# Designing a minibinder for gamma-glutamylcyclotransferase

The target was gamma-glutamylcyclotransferase from Hyphomicrobiales.

Target sequence: MPLYFAYGANMDVAAMTTRCPKSRPLGLARLAGRRFIVMEAGYASVVRDTRTFVHGLLWDLALSDTPALDRYEEVSHGLYRKAVLPVSRRPAGFVQALIYIGSSAREGAPKSGYLENVIASARALGLPALYISHLESLLPTRC

Starting binder sequence: MSEKLDVGPEFLKEIFRAISDGKKPKVGKLTKEQKEKIEDEYEGWKFMIEEEEATEEQRKKELKVLEGLEEILEKQK

A model of the two together, with the target as the first chain:
Amino acid sequence: MPLYFAYGANMDVAAMTTRCPKSRPLGLARLAGRRFIVMEAGYASVVRDTRTFVHGLLWDLALSDTPALDRYEEVSHGLYRKAVLPVSRRPAGFVQALIYIGSSAREGAPKSGYLENVIASARALGLPALYISHLESLLPTRC
Amino acid sequence: MSEKLDVGPEFLKEIFRAISDGKKPKVGKLTKEQKEKIEDEYEGWKFMIEEEEATEEQRKKELKVLEGLEEILEKQK
């Protein structure tokens, strides 16, 4: 069963469990050399940045759940593409994990409510405060 | 104020920043845990560099990190 690294909406354990009912969360992980962005389509992605990490949640993804996850990520419509990248996990070790990377590296405004939900999930998982502050900095300014 | 935040991400992030900025990371004798985390990062960076396409500029930056991690580990022997 493949390992799957979630850094956006699928850090919401309840929602992900509904979407992928045979899959299980494994714990926190980090993707080095990438930075979290909101891409111009309004959803999360990652871009290369040798200075930092993207934090997220590892899943033990059931093979039977992969088609549902691919549909959710709109792989067939080119919104996200699949990759296998190394992530560091607790208590220790590097593992290869499936990750969905957005089709654009151009930043844009998040879809209404989307980034707020990602931030809520990051808080619920206990991700580092400085990382959460970075996510909050991507929220649009209201007039 | 608590400064005993032994969260591996911050320790490693400072190393990545120093190397990326062309500086030598200021690391002394590493604990076993710190060394293991750097070894994990070395393997992860090596895999990423070997398995992902990158522009020449991106590859150069990533190789600097890999080489910097290797140098840290060599100094611990």

All structures here were modeled, so read every effect on binding as a prediction rather than a measurement.

## The binder's helices and the Glu52 loop

The first candidate had tyrosine in place of Phe16 in helix 1, threonine in place of Asp40 and glutamine in place of Gly44 in helix 2, and glutamate in place of Gln58 in helix 3. It was a better predicted binder and became the current lead.

Gly44 had hardly reached the target's Pro86 and Phe94, whereas glutamine rested against both. Glu58 kept its predecessor's contact with target Arg48 and added a salt bridge. Filling space and pairing charges may both have helped, though neither was tested alone. There were losses too: Tyr16 stayed against target Arg51 and Phe53 but left Ala32, Thr40 touched target Gly93 without the former backbone hydrogen bond, and binder Glu41 lost its hydrogen bond to target Ser88.

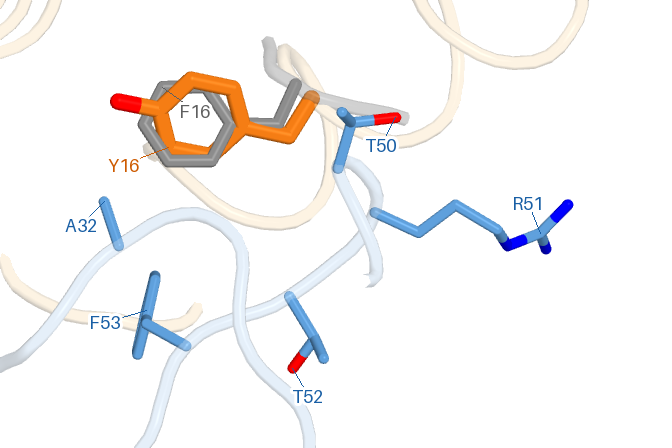
Tyrosine (orange) in place of Phe16 (gray), with target residues including Ala32, Arg51 and Phe53 in blue. Here and below, any dashes link polar atoms that lie close in one sampled model; the text follows the consensus of the predictions, so the two can differ.

Leucine in place of Glu52, in the loop after helix 2, was predicted to diminish binding sharply. The glutamate had formed salt bridges with target Arg34 and Arg48 while lying against Leu85, and without it the model could not place the binder reliably. Leucine could suit a nonpolar neighbor but offers arginines no opposite charge, so the acid was probably what mattered.

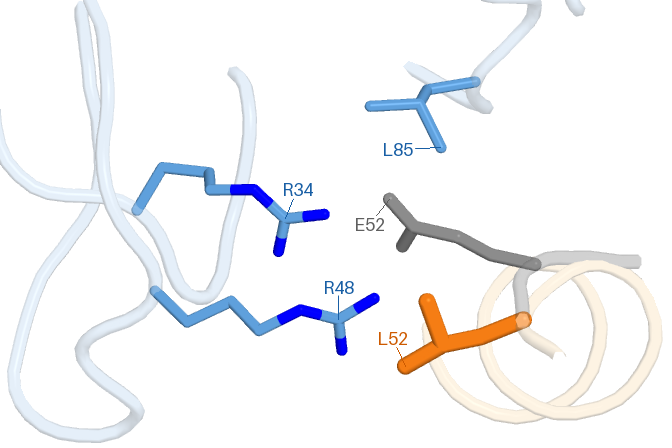
Leucine in place of Glu52, overlaid on the lead's pose beside target Arg34, Arg48 and Leu85.

The next candidate combined alanine in place of Pro9, serine in place of Arg17 and arginine in place of Ser20, all in helix 1, with arginine in place of Glu43 in helix 2. It came out far behind in the prediction, with no dependable bound arrangement. In the current lead, Pro9 touched target Phe53 and His55, Arg17 lay against target Arg51, Ser20 hydrogen-bonded to target Thr50, and Glu43 met target Phe94. A long, positive side chain at position 20 could have disrupted the hydrogen bonding and repelled Arg51, although the other mutations may have contributed.

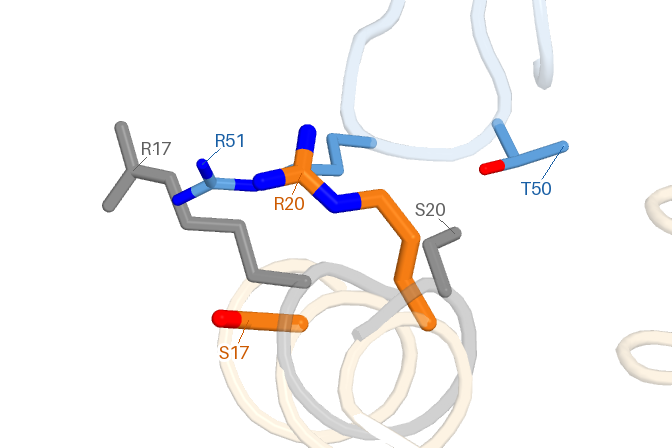
Arginine in place of Ser20 and serine in place of Arg17, near target Thr50 and Arg51.

## Helix 2 and its neighbors

Phenylalanine in place of Pro9 was then joined by three helix 2 mutations: tyrosine in place of Thr40, isoleucine in place of Glu41 and tryptophan in place of Glu43. This candidate was much less likely to bind, by the model, and its position on the target was uncertain. Isoleucine could not keep Glu41's salt bridge to target Arg30. The new rings may also have been too bulky where Pro9, Thr40 and Glu43 had met the target's Phe53, Gly93 and Phe94, respectively.

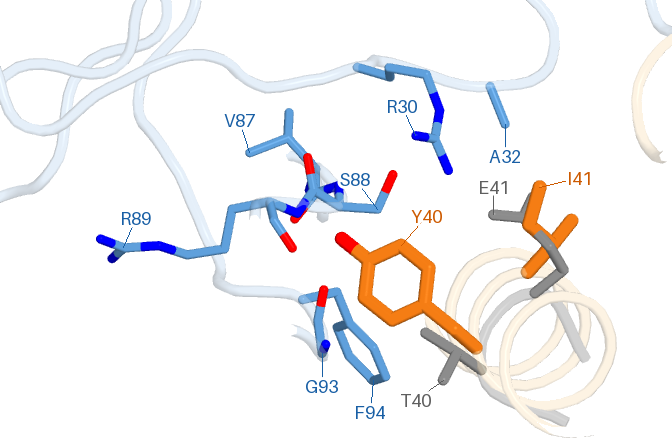
Tyrosine in place of Thr40 and isoleucine in place of Glu41, superimposed on the lead's pose near target Arg30, Gly93 and Phe94.

With asparagine in place of Trp45 in helix 2, the design was a far poorer predicted binder. Tryptophan had covered target Ala32 and Gly33, whose minimal side chains let a broad ring approach the backbone. Small, polar asparagine presumably could not replace that cover, and no convincing complex emerged.

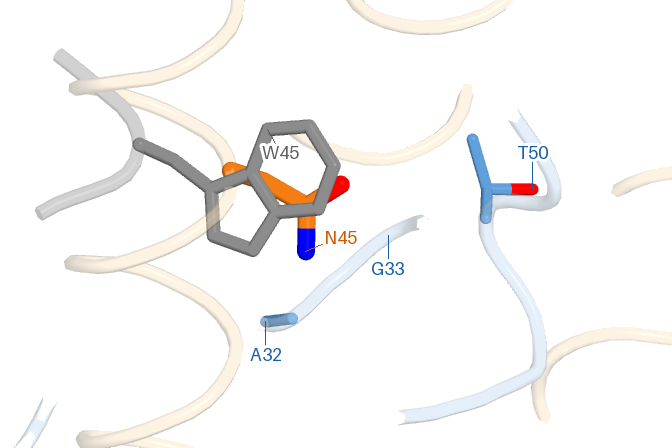
Asparagine in place of Trp45, with target Ala32, Gly33 and Thr50.

Another candidate carried leucine in place of both Glu41 and Glu43 and threonine in place of Met48 in helix 2, plus glutamate in place of Lys61 in helix 3. It came out behind in the prediction.

Leu41 traded the salt bridge with target Arg30 for contact with Phe53. Leu43 still met target Phe94, Thr48 still met target Pro86, and position 61 still only grazed target Thr50. Elsewhere, binder Gln44 gained a hydrogen bond to the Pro86 backbone, while contacts with target His55 and Leu130 disappeared. The lost charge pair and the shorter side chain at 48 were plausible costs. Still, this candidate showed that a modeled complex could survive without Glu41.

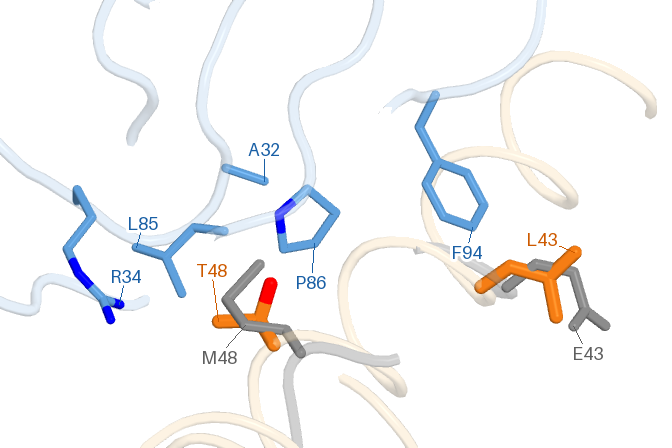
Threonine in place of Met48 and leucine in place of Glu43, with target residues including Leu85, Pro86 and Phe94.

Serine in place of Lys13 in helix 1, aspartate in place of Glu41, isoleucine in place of Gln44 and tyrosine in place of Ala54 in the loop were together predicted to diminish binding greatly. Lys13 and Ala54 had been at the fringe of the interface. Aspartate kept the charge at 41 but may have been too short for target Arg30, and isoleucine, branched near its backbone, may have fitted poorly against target Pro86 and Phe94. With no trustworthy structure, these remained guesses.

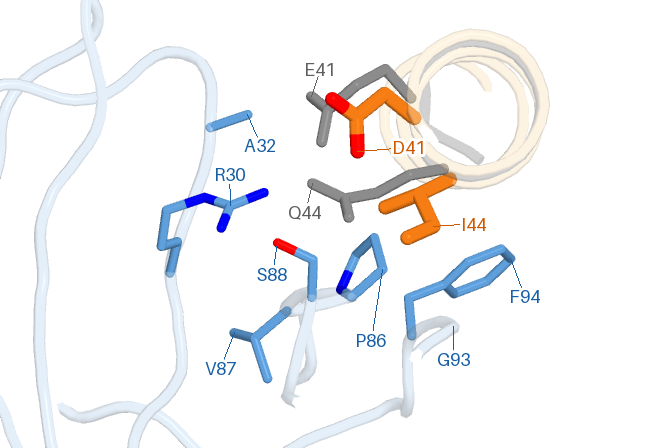
Isoleucine in place of Gln44 and aspartate in place of Glu41, overlaid on the lead's pose near target Arg30, Pro86 and Phe94.

Next came glutamate in place of Asp21 in helix 1, tyrosine in place of Glu41, leucine in place of Gln44 and aspartate in place of Lys61. By the model, the result was far less likely to bind, and it found no clear seat on the target. The mutations removed the acid paired with target Arg30 and lengthened the one paired with target Arg51, so disturbed salt bridges were a reasonable suspicion. Leucine's own fit against target Pro86 and Phe94 could not be judged.

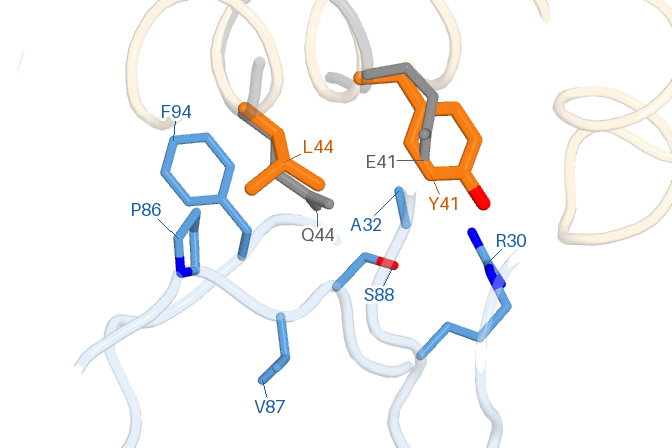
Leucine in place of Gln44 and tyrosine in place of Glu41, drawn on the lead's pose with target Arg30, Pro86 and Phe94.

Histidine in place of Phe47, in helix 2, left predicted binding about the same, so it was not kept. Histidine leaned on target Phe94 just as phenylalanine had, suggesting that a smaller, more polar ring was enough for this contact.

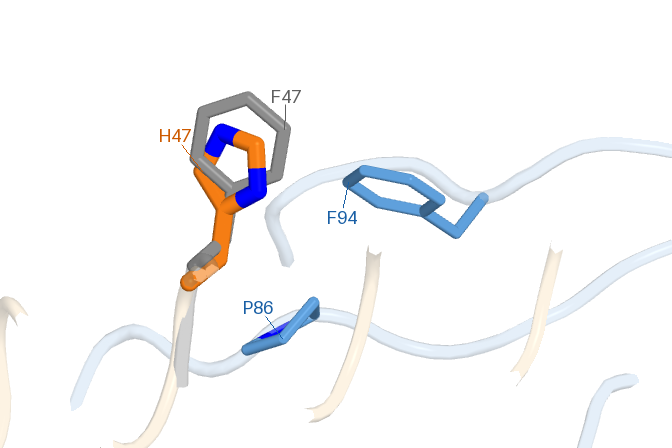
Histidine in place of Phe47, beside target Pro86 and Phe94.

A candidate with alanine in place of Leu12 in helix 1, methionine in place of Glu41, glutamate in place of Gln44 and glutamine in place of Met48 was a much poorer predicted binder. Its placement was unresolved. Leu12 had only brushed target Arg30 and Phe53, but Gln44 and Met48 had both rested on target Pro86. Adding charge and polarity over that nonpolar ring, while also removing the partner of Arg30, could account for the drop.

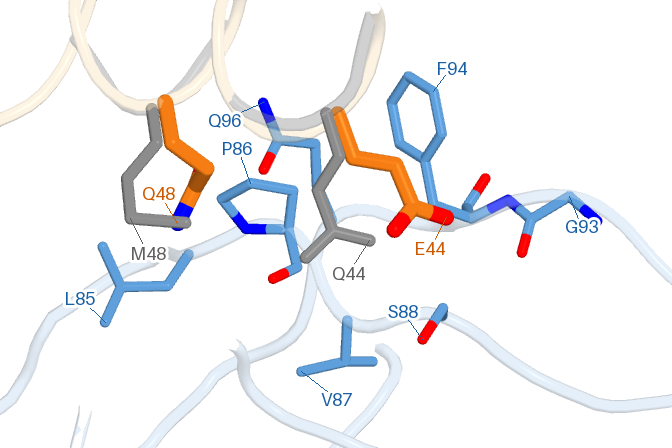
Glutamate in place of Gln44 and glutamine in place of Met48, set on the lead's pose near target Leu85, Pro86 and Phe94.

## Around the target's arginines

Tryptophan in place of Arg17 made no appreciable difference to predicted binding, and the current lead stayed. The binder's arginine had lain against target Arg51, bringing like charges close. Tryptophan kept the contact without the charge, which suggested that the repulsion had cost little.

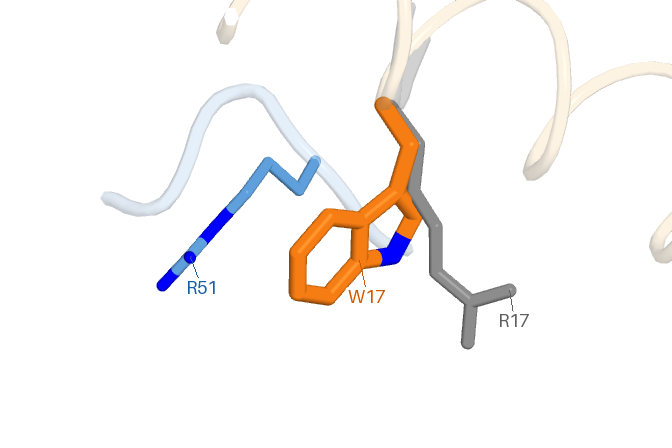
Tryptophan in place of Arg17, next to target Arg51.

The following candidate had histidine in place of Tyr16, arginine in place of Glu52 and, in helix 3, arginine in place of Lys61 and leucine in place of Val65. It fell far behind in the prediction and gave no credible complex. Tyr16 had lain against target Arg51 and Phe53, and Val65 against target Thr50, which Lys61 scarcely reached. The strongest suspect was the charge reversal at 52, facing target Arg34 and Arg48, since losing that glutamate alone had already been costly.

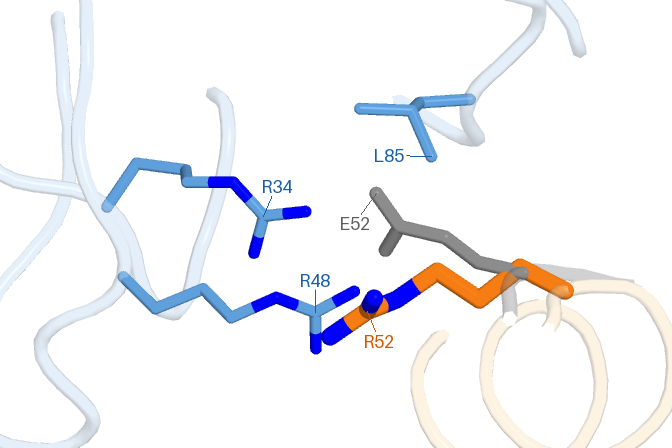
Arginine in place of Glu52, superimposed on the lead's pose with target Arg34, Arg48 and Leu85.

Leucine in place of Ser20, arginine in place of both Glu41 and Lys61, and tyrosine in place of Glu62 in helix 3 were predicted to diminish binding severely. The model settled on no reliable orientation. Leucine lacked the hydroxyl that Ser20 had offered target Thr50, tyrosine lacked the charge that had paired Glu62 with target Arg48, and Arg41 would have faced a like charge in target Arg30. Any of these could have contributed.

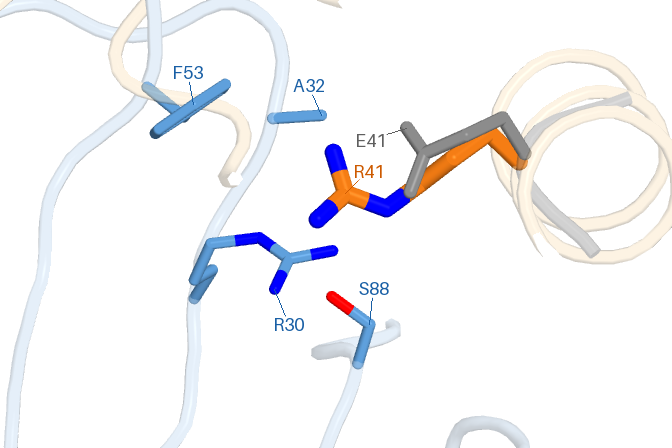
Arginine in place of Glu41, overlaid on the lead's pose near target Arg30, Phe53 and Ser88.

## The target's Pro86 and Phe94 patch

With lysine in place of Phe47, the candidate came out roughly level in the prediction and was not adopted. Lysine touched target Phe94, probably through its hydrocarbon stem, and also reached Gln96, while binder Pro9 lost contact with target Phe53. An aromatic ring appeared unnecessary at 47.

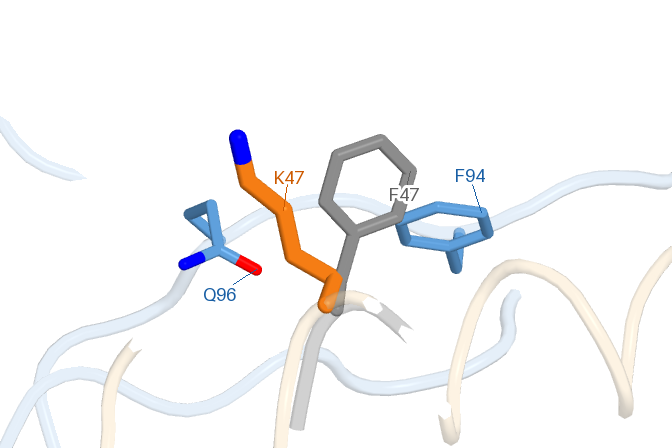
Lysine in place of Phe47, with target Phe94 and Gln96.

Isoleucine in place of Phe47 was predicted to boost binding, and this candidate became the current lead. Isoleucine lay against both Pro86 and Phe94 of the target, whereas phenylalanine in the previous lead, histidine and lysine had all missed Pro86. Nearby, binder Thr40 gained contact with Phe94, and binder Glu41 and Gln44 formed hydrogen bonds to target Ser88, although Glu10 eased away from target Leu130. A compact, branched hydrophobic side chain may have seated helix 2 more snugly.

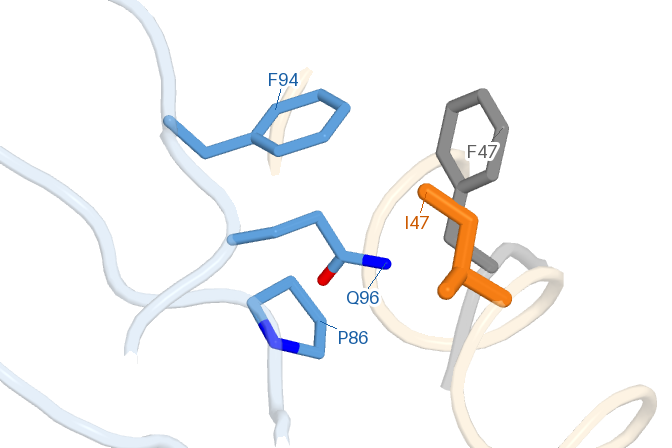
Isoleucine in place of Phe47, with target Pro86, Phe94 and Gln96.

Onto that lead went aspartate in place of Glu10 and valine in place of Arg17 in helix 1, methionine in place of Gln44, and glutamine in place of Glu53 in the loop. The candidate came out ahead in the prediction, and all four mutations were carried forward.

Met44 lay along the target's Pro86, Val87, Ser88 and Phe94, a largely nonpolar surface suited to its flexible side chain. The hydrogen bonds to Ser88 from binder positions 41 and 44 were lost, so they seemed dispensable. Val17 still touched target Arg51, Gln53 kept the backbone hydrogen bond to target Arg48, and Asp10 made no lasting contact. Binder Glu62 gained a salt bridge to target Arg34, and binder Arg59 no longer sat close to the like charge of Arg48. Methionine's broader packing was an attractive explanation, but its share could not be separated.

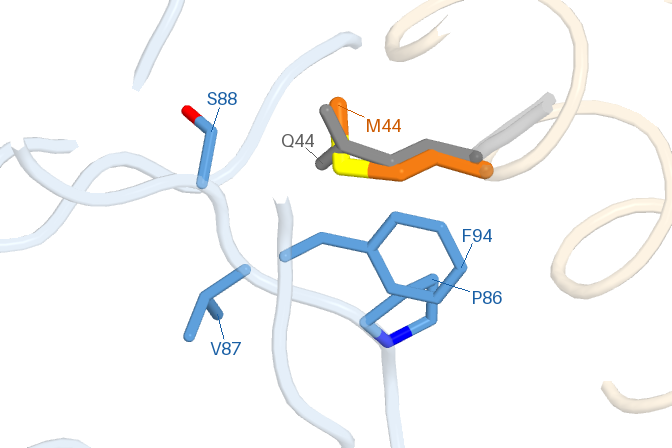
Methionine in place of Gln44, with target Pro86, Val87, Ser88 and Phe94.

## Near the target's Phe53 and Arg48

Arginine in place of Lys13 gave a candidate about as likely to bind, by the model, as the current lead, so lysine stayed. Both side chains merely skimmed target Arg51 and Phe53, consistent with a peripheral position that tolerated a swap of like charges.

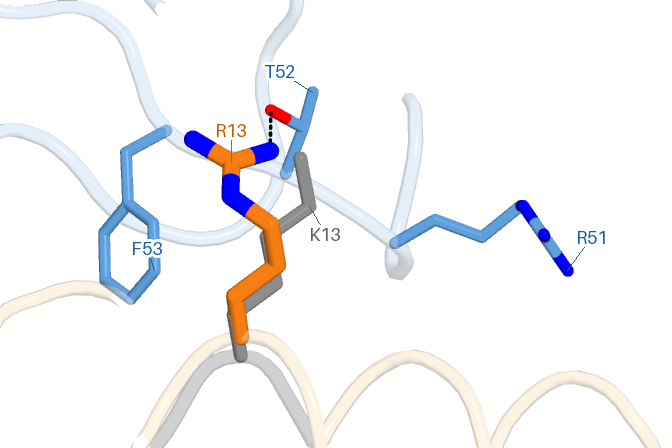
Arginine in place of Lys13, near target Arg51, Thr52 and Phe53.

Arginine in place of Lys13 was also combined with phenylalanine in place of Leu12, isoleucine in place of Glu52 and tryptophan in place of Glu62. This was a far poorer predicted binder, with no well-defined placement. In the current lead, Leu12 touched target Phe53, Glu52 paired with target Arg48 and Arg81, and Glu62 paired with target Arg34 and Arg48. Since the mutation at 13 had been neutral alone, stripping the acids from this arginine cluster was the likeliest cause, though crowding at 12 remained possible.

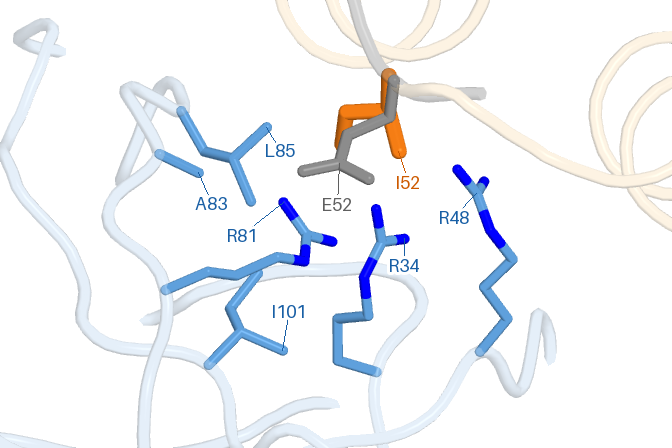
Isoleucine in place of Glu52, drawn on the lead's pose near target Arg34, Arg48, Arg81 and Leu85.

## The whole interface

The best design overall was the lead carrying Asp10, Tyr16, Val17, Thr40, Met44, Ile47, Gln53 and Glu58. It was a far better predicted binder than the starting design, and its interface was modeled with confidence.

Final binder sequence: MSEKLDVGPDFLKEIYVAISDGKKPKVGKLTKEQKEKIETEYEMWKIMIEEEQATEEERKKELKVLEGLEEILEKQK

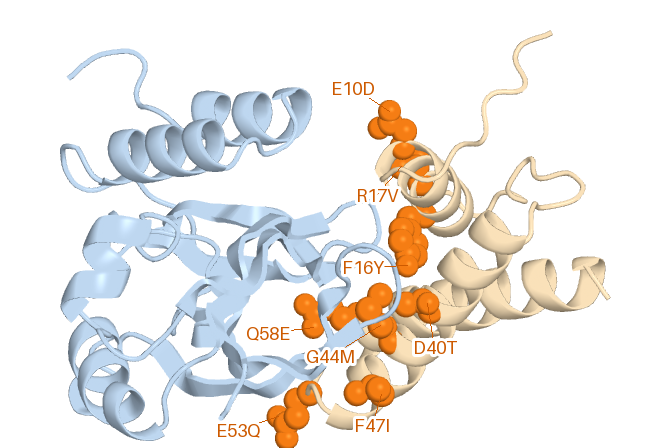
The final complex, with the target pale blue, the binder pale orange and side chains that differ from the start as orange spheres.

The predictions favored acidic side chains facing the target's arginines. Binder Glu52 had the most direct support and, with Glu58 and Glu62, engaged the cluster of target Arg34, Arg48 and Arg81. Binder Asp21 paired with target Arg51 and Glu41 with target Arg30. Every candidate that replaced Glu41 fell behind, though always alongside other mutations.

They also favored well-fitted nonpolar packing from helix 2: the large ring of Trp45 over target Ala32 and Gly33, and Met44, Ile47 and Met48 on the target's Pro86 and Phe94 patch. Single mutations supported Trp45 and Ile47, while the case for the methionines was less direct. In helix 1, the best model had aromatic Tyr16 against target Arg51 and Phe53, and the small hydroxyl side chain of Ser20 at target Thr50. Binder position 17 tolerated quite different side chains, and position 13 accepted either lysine or arginine.

The changes to avoid, by these predictions, were removing the charge at 52 and swapping Trp45 for a small polar residue. On the weaker evidence of combined mutations, the models also disfavored bulky residues at 20, replacing the acids at 41 and 62, and added polarity at 44 and 48.